Mutating a nanobody against a phage gp6-like head-tail connector protein

Our target is a phage gp6-like head-tail connector protein from Enterobacterales.

Target sequence: MIPSLEELRIQCRIDSDNTDEDALLELYVSAAREEAEQFLNRRLYDDPVPDDDPTGIVINSSIKLRVMQLVNFWYDNREQPEVVPDFFFNGIRNYRLQPGT

Starting nanobody, numbered sequentially along the chain: QVQLVESGGGLVQPGRSLRLSCAASGYSSPFRVMAWYRQAPGKQRELVASITLYGTTNYADSVKGRFTISRDNGKNTVYLQMNSLKPEDTAVYYCNVGGSSYWGQGTQVTVSS

The predicted pose of the binder on its target:
């Protein structure tokens, strides 16, 4: 899954061999990817977009960065449950597929 | 402040079922992620199942096919249907929202003859 657990440990400043919080990181990355999917109105794929979902998008470097940043934000701010900061949406807005166009 | 109330635990025989509930309060909108953890005596708390706002689920390998997580977004409530219970499922079960540091008292599940 992109971003990988190793990349998320780096982003959160967790030692590369410390897997104690991997389950939490997996939960956060799944939620962050879904937040992106809902905002974009598109499914995210690691690679490639399947033929039967032509509105899908491969997770590019810009989306990946914002997913990693959101995971780190939640990791550092566990007393602020489920806040999604504006940087996340502002960073990926250009990839949005609007309904009815 | 988030408040979490777990319920539905009990003492059951192996092979039986229980359904856990957790009501979360302190917010006017649904949580993005809700999860069940469990902690057996002398062990670390472990993730059992999680569910996102849009219904994507994840399960620990030890419970796949036996446990089902679900949620009612209108009530900010998460459920865990536990089928085919085994003695190794014995633990205090906790719900959690958003990976937060807030935990309720938990609900004891004991599977024993």
């Amino acid at each position: 899954m992109i971003p990988s657990l190793e990349e998320l440990r780096i982003q959160c400043r967790i030692d590369s061999d410390n897997t104690d919080e991997d389950a939490l990181l997996e939960l956060y990355v799944s939620a962050a990817r879904e937040e992106a999917e809902q905002f974009l109105n598109r499914r995210l794929y690691d690679d490639p977009v399947p033929d039967d979902d032509p509105t899908g998008i491969v997770i590019n470097s810009s989306i990946k960065l914002r997913v990693m940043q959101l995971v780190n934000f939640w990791y550092d701010n566990r007393e602020q449950p489920e806040v999604v900061p504006d940087f996340f949406f502002n960073g990926i807005r250009n990839y949005r597929l609007q309904p009815g166009t | 402040q988030v408040q979490l109330v777990e319920s539905g635990g009990g003492l059951v025989q192996p092979g039986r079922s229980l359904r856990l509930s957790c009501a979360a309060s302190g917010y006017s909108s649904p949580f993005r992620v809700m999860a069940w953890y469990r902690q057996a005596p002398g062990k670390q708390r472990e993730l059992v199942a999680s569910i996102t706002l849009y219904g994507t689920t994840n399960y620990a390998d030890s419970v796949k096919g036996r446990f089902t997580i679900s949620r009612d977004n209108g009530k900010n409530t998460v459920y865990l249907q536990m089928n085919s219970l085994k003695p190794e499922d014995t633990a205090v079960y906790y719900c959690n929202v958003g990976g937060s540091s807030y935990w309720g008292q938990g609900t004891q599940v004991t599977v024993s003859s």

Every structure and effect here is a computer prediction, and none has been confirmed by experiment.

We begin with Leu53Pro in the binder's CDR2. The starting design has no reliable placement, so we cannot say what the leucine touches. The mutation is predicted to weaken binding. The variant's placement is also uncertain, so contacts offer no explanation, and we keep the parent.

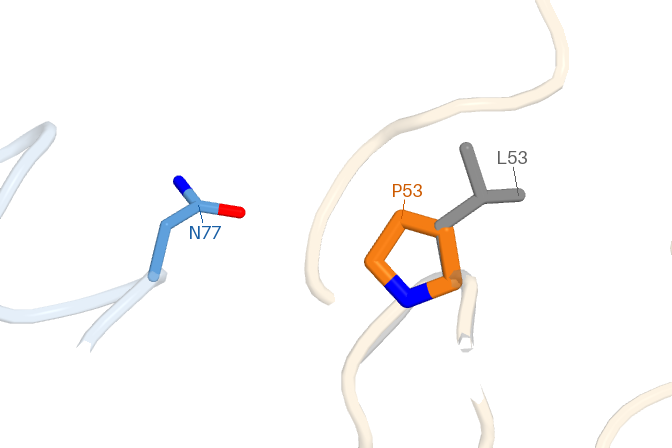
Leu53Pro near target Asn77, with the old binder overlaid on the new pose and, as in all close-ups, the old side chain gray, the new orange and target residues blue. These views use one predicted model apiece and draw its polar contacts as dashes; the text counts only contacts that most of the models share.

Round two is Tyr102Gln in CDR3, where the tyrosine's contacts are likewise unknown. The predicted effect is positive, and this becomes the parent. The nanobody now settles into a credible pose, although the glutamine only grazes target Glu79, too little to explain the gain.

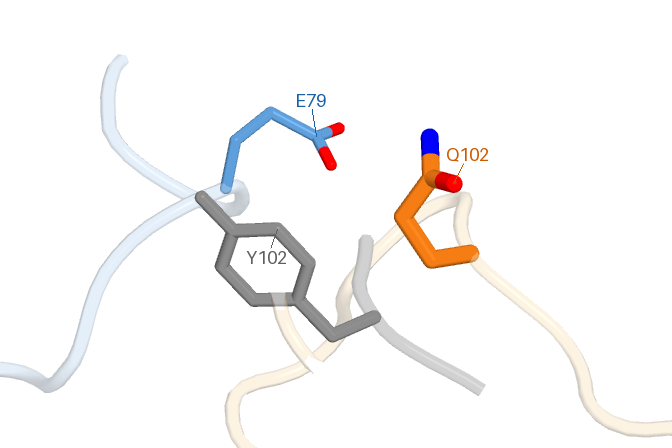
Tyr102Gln with target Glu79.

Next come Tyr27Ser and Ser29Ile, together in CDR1. The tyrosine hydrogen-bonds to the backbone of target Glu79 and rests against Pro81, which the serine just brushes. The pair is predicted to be strongly deleterious, and the pose becomes unreliable. Losing the ring's grip on that loop may be responsible, but we cannot separate the mutations.

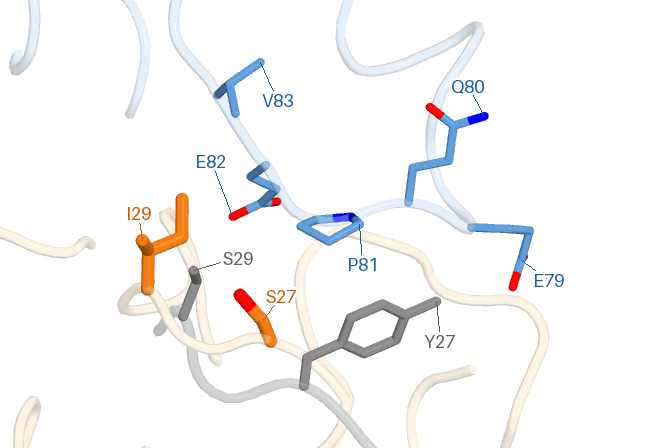
Tyr27Ser and Ser29Ile with target residues Glu79 through Val83.

Round four combines Thr52Val in CDR2 with Gly98Thr in CDR3. The threonine contacts target Ala31 and hydrogen-bonds to Glu34, while the glycine backbone bonds to target Tyr28. We expect a much weaker binder, and no dependable pose emerges. Valine lacks the bonding hydroxyl, and a side chain at 98 may crowd the surface; either could matter.

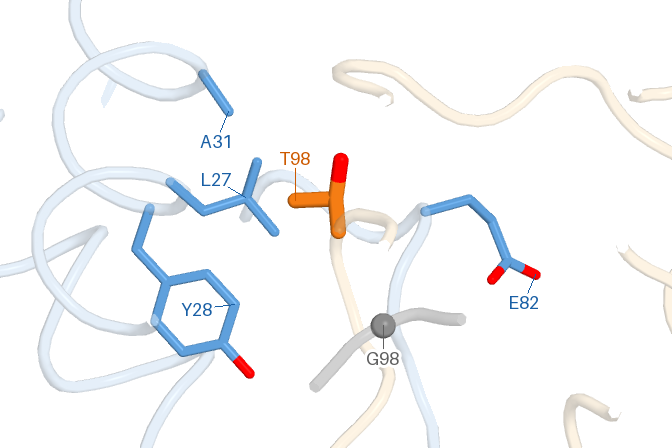
Gly98Thr with target Leu27, Tyr28, Ala31 and Glu82.

Now consider Arg32Tyr in CDR1. The arginine forms a salt bridge with target Glu35, lies against Trp74, Glu82 and Val84, and bonds to Glu82 through its backbone. The predicted effect is strongly negative, with no trustworthy pose. A neutral ring presumably cannot replace a positive charge among these glutamates.

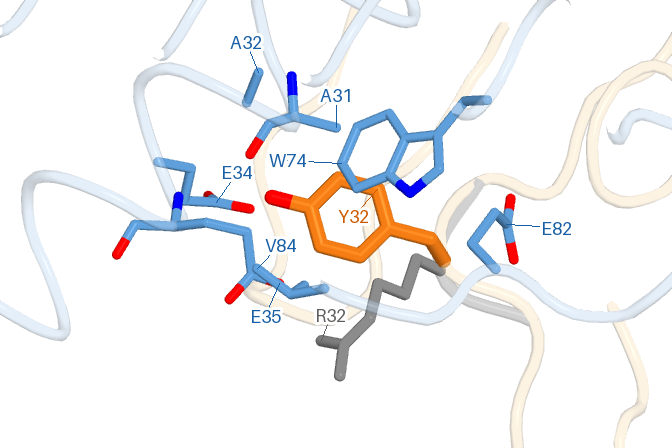
Arg32Tyr overlaid on the earlier design's pose, with target residues including Glu35, Trp74 and Glu82.

Round six makes Gly98Pro alone, at the glycine whose backbone bonds to target Tyr28. This is predicted to weaken binding, and the placement becomes uncertain. Proline, like threonine, adds bulk and restricts the backbone, so this close approach may need glycine.

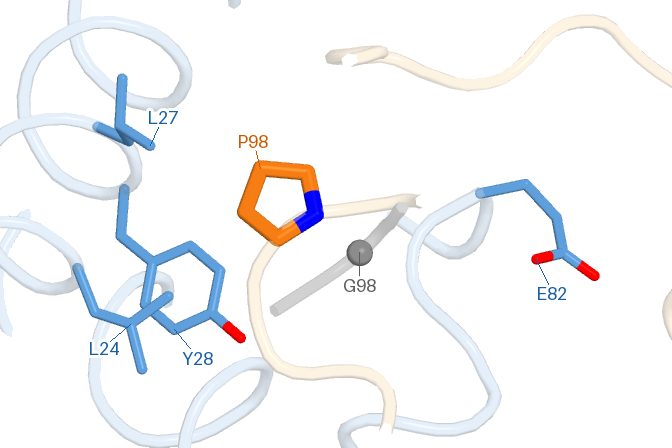
Gly98Pro with target Leu24, Leu27, Tyr28 and Glu82.

With Arg32Trp, we return to the arginine that pairs with target Glu35 and leans on Trp74. The variant is expected to be a far weaker binder, and it cannot be placed reliably. Tryptophan offers ample surface but no charge, suggesting that size alone is insufficient.

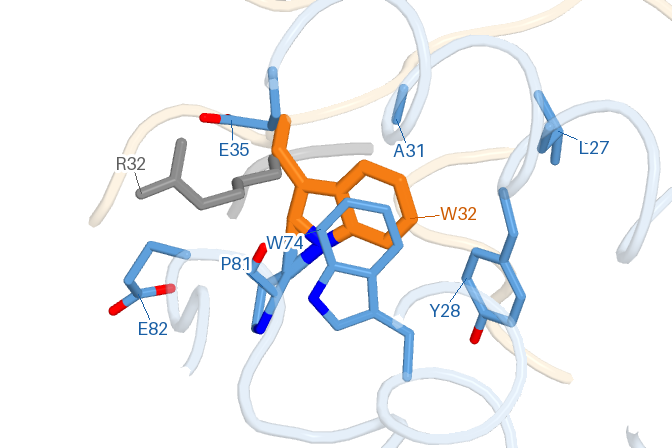
Arg32Trp with target residues including Glu35, Trp74 and Glu82.

Round eight is Val33Met in CDR1. The valine sits against target Leu27 and Tyr28, and its backbone bonds to Glu82. The mutation is predicted to strengthen binding greatly, and we carry it forward. Methionine gives up that bond but keeps both helix contacts and reaches target Ala31 and Trp74, so its longer, flexible chain probably fills this hydrophobic patch better. Binder Arg32 also gains a salt bridge to target Glu82, while binder Tyr27 and Phe31 slip off Pro81.

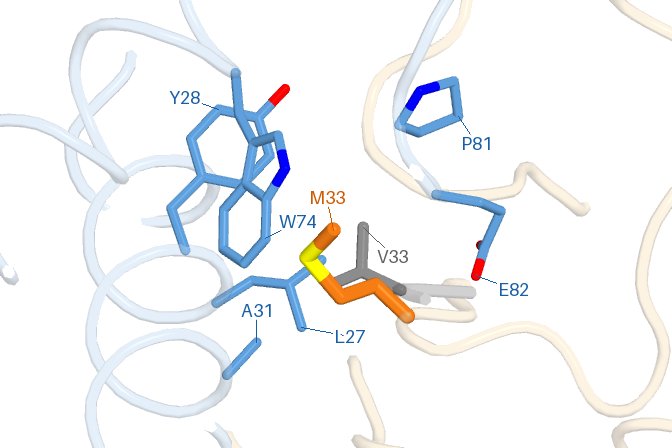
Val33Met with target residues including Leu27, Tyr28, Ala31 and Trp74.

On this parent we try Arg32Val, replacing an arginine that now bridges to both Glu35 and Glu82 on the target. It is predicted to be highly deleterious, and the pose is no longer credible. Like the aromatic replacements, valine is uncharged, which again points to the salt bridges.

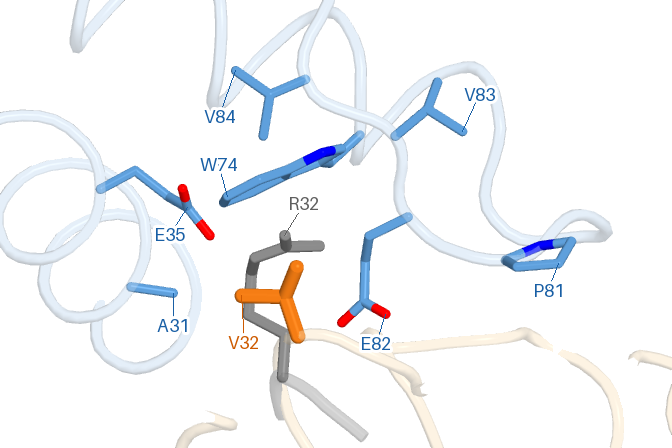
Arg32Val with target residues including Glu35, Trp74 and Glu82.

Round ten is Thr52Gly. The threonine nestles against target Ser30, Ala31 and Glu34, hydrogen-bonding to that glutamate. Binding is predicted to weaken sharply. Glycine retains only a faint touch on Glu34, and binder Arg32 loses its salt bridge to target Glu82. Threonine probably earns its place through both snug fit and its hydroxyl.

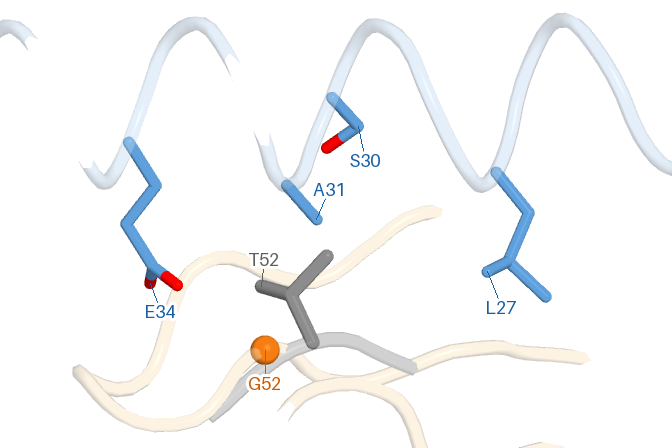
Thr52Gly with target Leu27, Ser30, Ala31 and Glu34.

We then make Tyr54Leu and Thr56Gln in CDR2. The tyrosine lies against target Glu34 and Gln38, and the threonine hydrogen-bonds to Glu34. Together they are predicted to be beneficial, giving us a new parent. Leucine keeps the tyrosine's contacts and adds a backbone bond to Glu34, while glutamine merely skims Ser30 and Glu34. Elsewhere, binder Arg32 reaches target Ala31 and the Pro81 backbone, and framework Leu47 meets target Leu24. The nanobody may be seated better, though neither mutation can take sole credit.

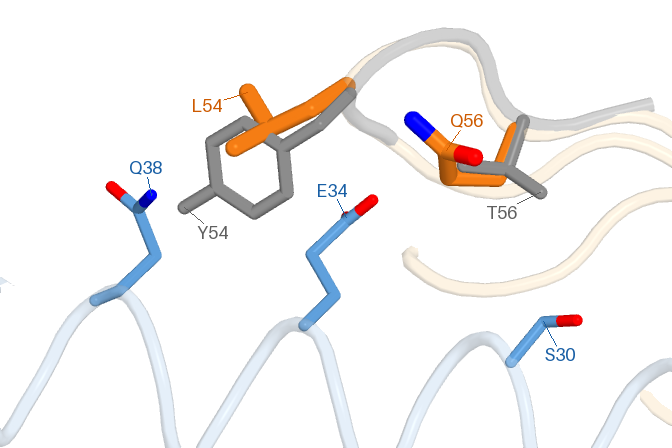
Tyr54Leu and Thr56Gln with target Ser30, Glu34 and Gln38.

Round twelve pairs Leu53His in CDR2 with Ser100Tyr in CDR3. The leucine is in marginal contact with target Glu34, as is the serine with Arg78 and Glu79. The predicted effect is strongly negative. Yet histidine bonds to target Gln38, and tyrosine settles against Glu79 and Pro81. Binder Arg32 loses target Ala31, Trp74 and the Pro81 backbone, but the cause of the decline is unclear.

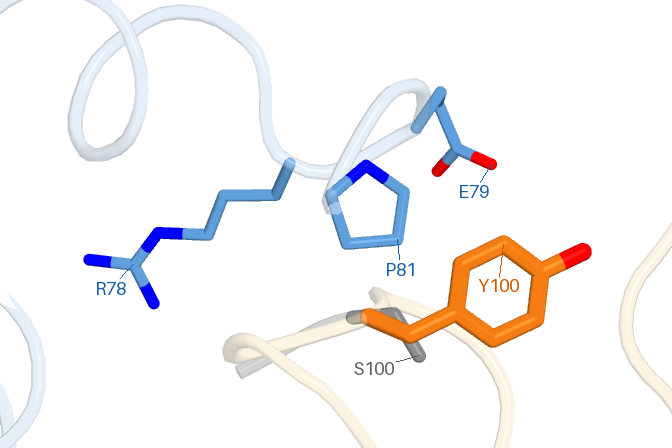
Ser100Tyr with target Arg78, Glu79 and Pro81.

Next is Gly99Glu in CDR3, where the glycine lightly touches target Leu24, Tyr28 and Arg78. We expect a much weaker binder, and its placement is unreliable. Glutamate may be too large for the space, or repelled by nearby target Glu79.

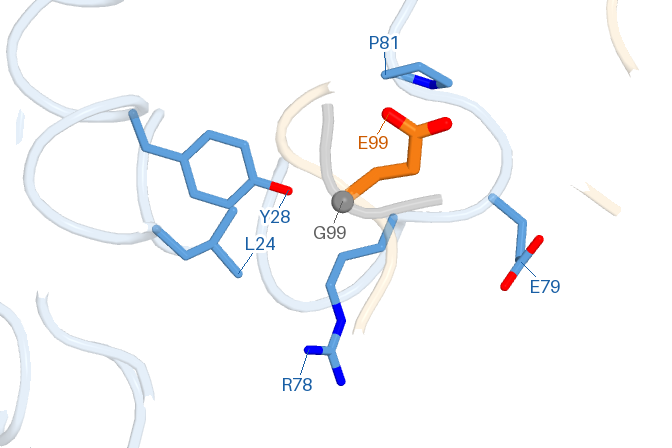
Gly99Glu with target Leu24, Tyr28, Arg78, Glu79 and Pro81.

Round fourteen combines Arg32Glu with Leu54Gln. The arginine holds target Glu35 and Glu82, and the leucine contacts Glu34 and Gln38. The pair is predicted to weaken binding severely. The nanobody adopts a different pose, with binder Glu32 against target Arg93, Asn94 and Arg96 and bonded to Gln98, while binder Gln54 finds no lasting partner. Charge reversal plausibly drives it from the acidic site, though the second mutation may contribute.

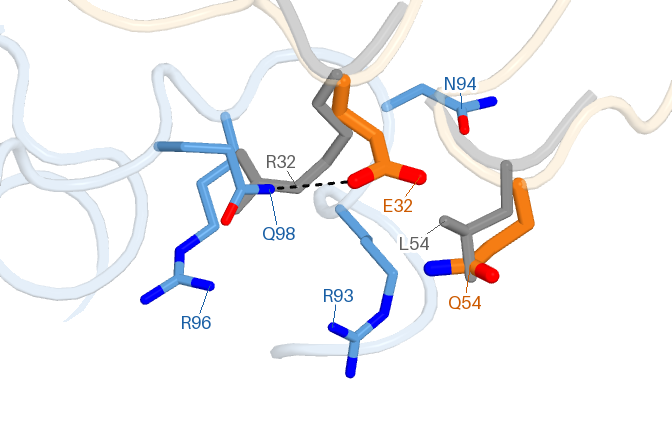
Arg32Glu and Leu54Gln, with the old binder overlaid on the new pose, near target Arg93, Asn94, Arg96 and Gln98.

Now take Ser50Tyr in CDR2, where the serine rests on target Leu27. The mutation is predicted to be deleterious. Tyrosine contacts target Glu26, Leu27 and Ser30 and bonds to that serine, but binder Arg32 and Met33 lose their hold on target Pro81. Perhaps the larger side chain nudges the nanobody out of position.

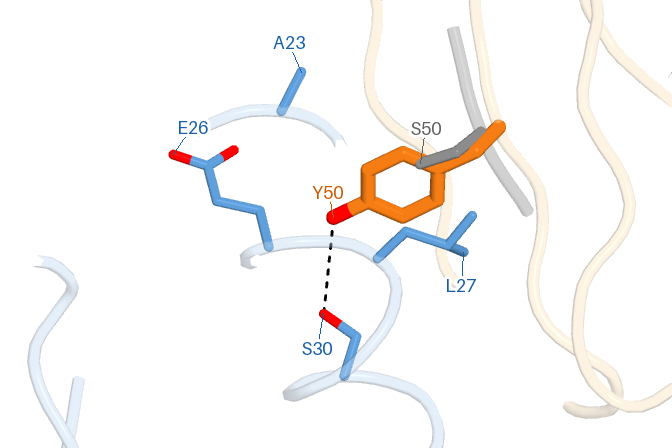
Ser50Tyr with target Ala23, Glu26, Leu27 and Ser30.

Round sixteen joins Pro30Met in CDR1 with Ser50Leu. The proline grazes target Glu82, and the serine touches Leu27. The predicted effect is strongly negative. Methionine still only grazes Glu82, leucine adds target Glu26, and binder Arg32 loses the same contacts as in round twelve. Bulk at 50 may again be unwelcome, or removing proline may loosen CDR1.

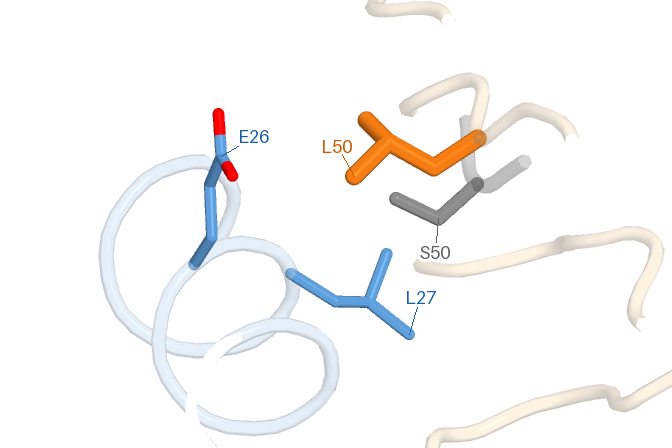
Ser50Leu with target Glu26 and Leu27.

Round seventeen is Phe31Trp in CDR1, where phenylalanine lies against target Glu82. This is predicted to be neutral, so the parent stays. Tryptophan adds target Pro81, and binder Met33 gains Glu82, while binder Arg32 again loses target Ala31, Trp74 and the Pro81 backbone. Gains and losses may cancel, which cautions us against blaming earlier declines on those arginine contacts alone.

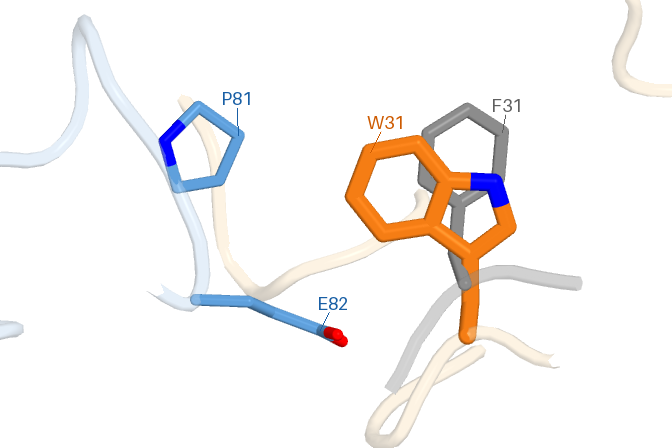
Phe31Trp with target Pro81 and Glu82.

Our best design is therefore the round eleven variant, carrying Val33Met, Tyr54Leu, Thr56Gln and Tyr102Gln. It has a confidently modelled interface and is expected to be a far stronger binder than the start.

Its sequence: QVQLVESGGGLVQPGRSLRLSCAASGYSSPFRMMAWYRQAPGKQRELVASITLLGQTNYADSVKGRFTISRDNGKNTVYLQMNSLKPEDTAVYYCNVGGSSQWGQGTQVTVSS

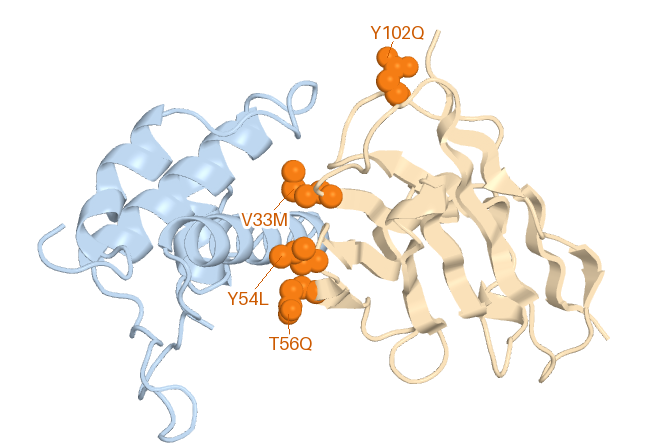
The final complex, with the target pale blue, the binder pale orange and side chains that differ from the start as orange spheres.

So what does this target want? The predictions favor arginine at binder position 32, pairing with target Glu35 and Glu82, and a long, flexible hydrophobic side chain at 33, where methionine covers target Leu27, Tyr28, Ala31, Trp74 and Pro81. Beside them, either phenylalanine or tryptophan serves at 31.

Along the target helix, they favor threonine at binder position 52 bonding to target Glu34, and leucine at 54 against Glu34 and Gln38, tested alongside glutamine at 56. Binder Leu47 against target Ala23 and Leu24, Asn58 bonding to target Ser30, and Val97 and Ser101 on target Pro81 and Glu79 extend the modelled interface, though none was varied.

The predictions also favor a small residue at binder position 50 and glycines at 98 and 99, near target Tyr28. They argue against removing the positive charge at 32, stripping the side chain from 52, or adding bulk where the binder already lies close, since extra contacts there do not ensure stronger predicted binding.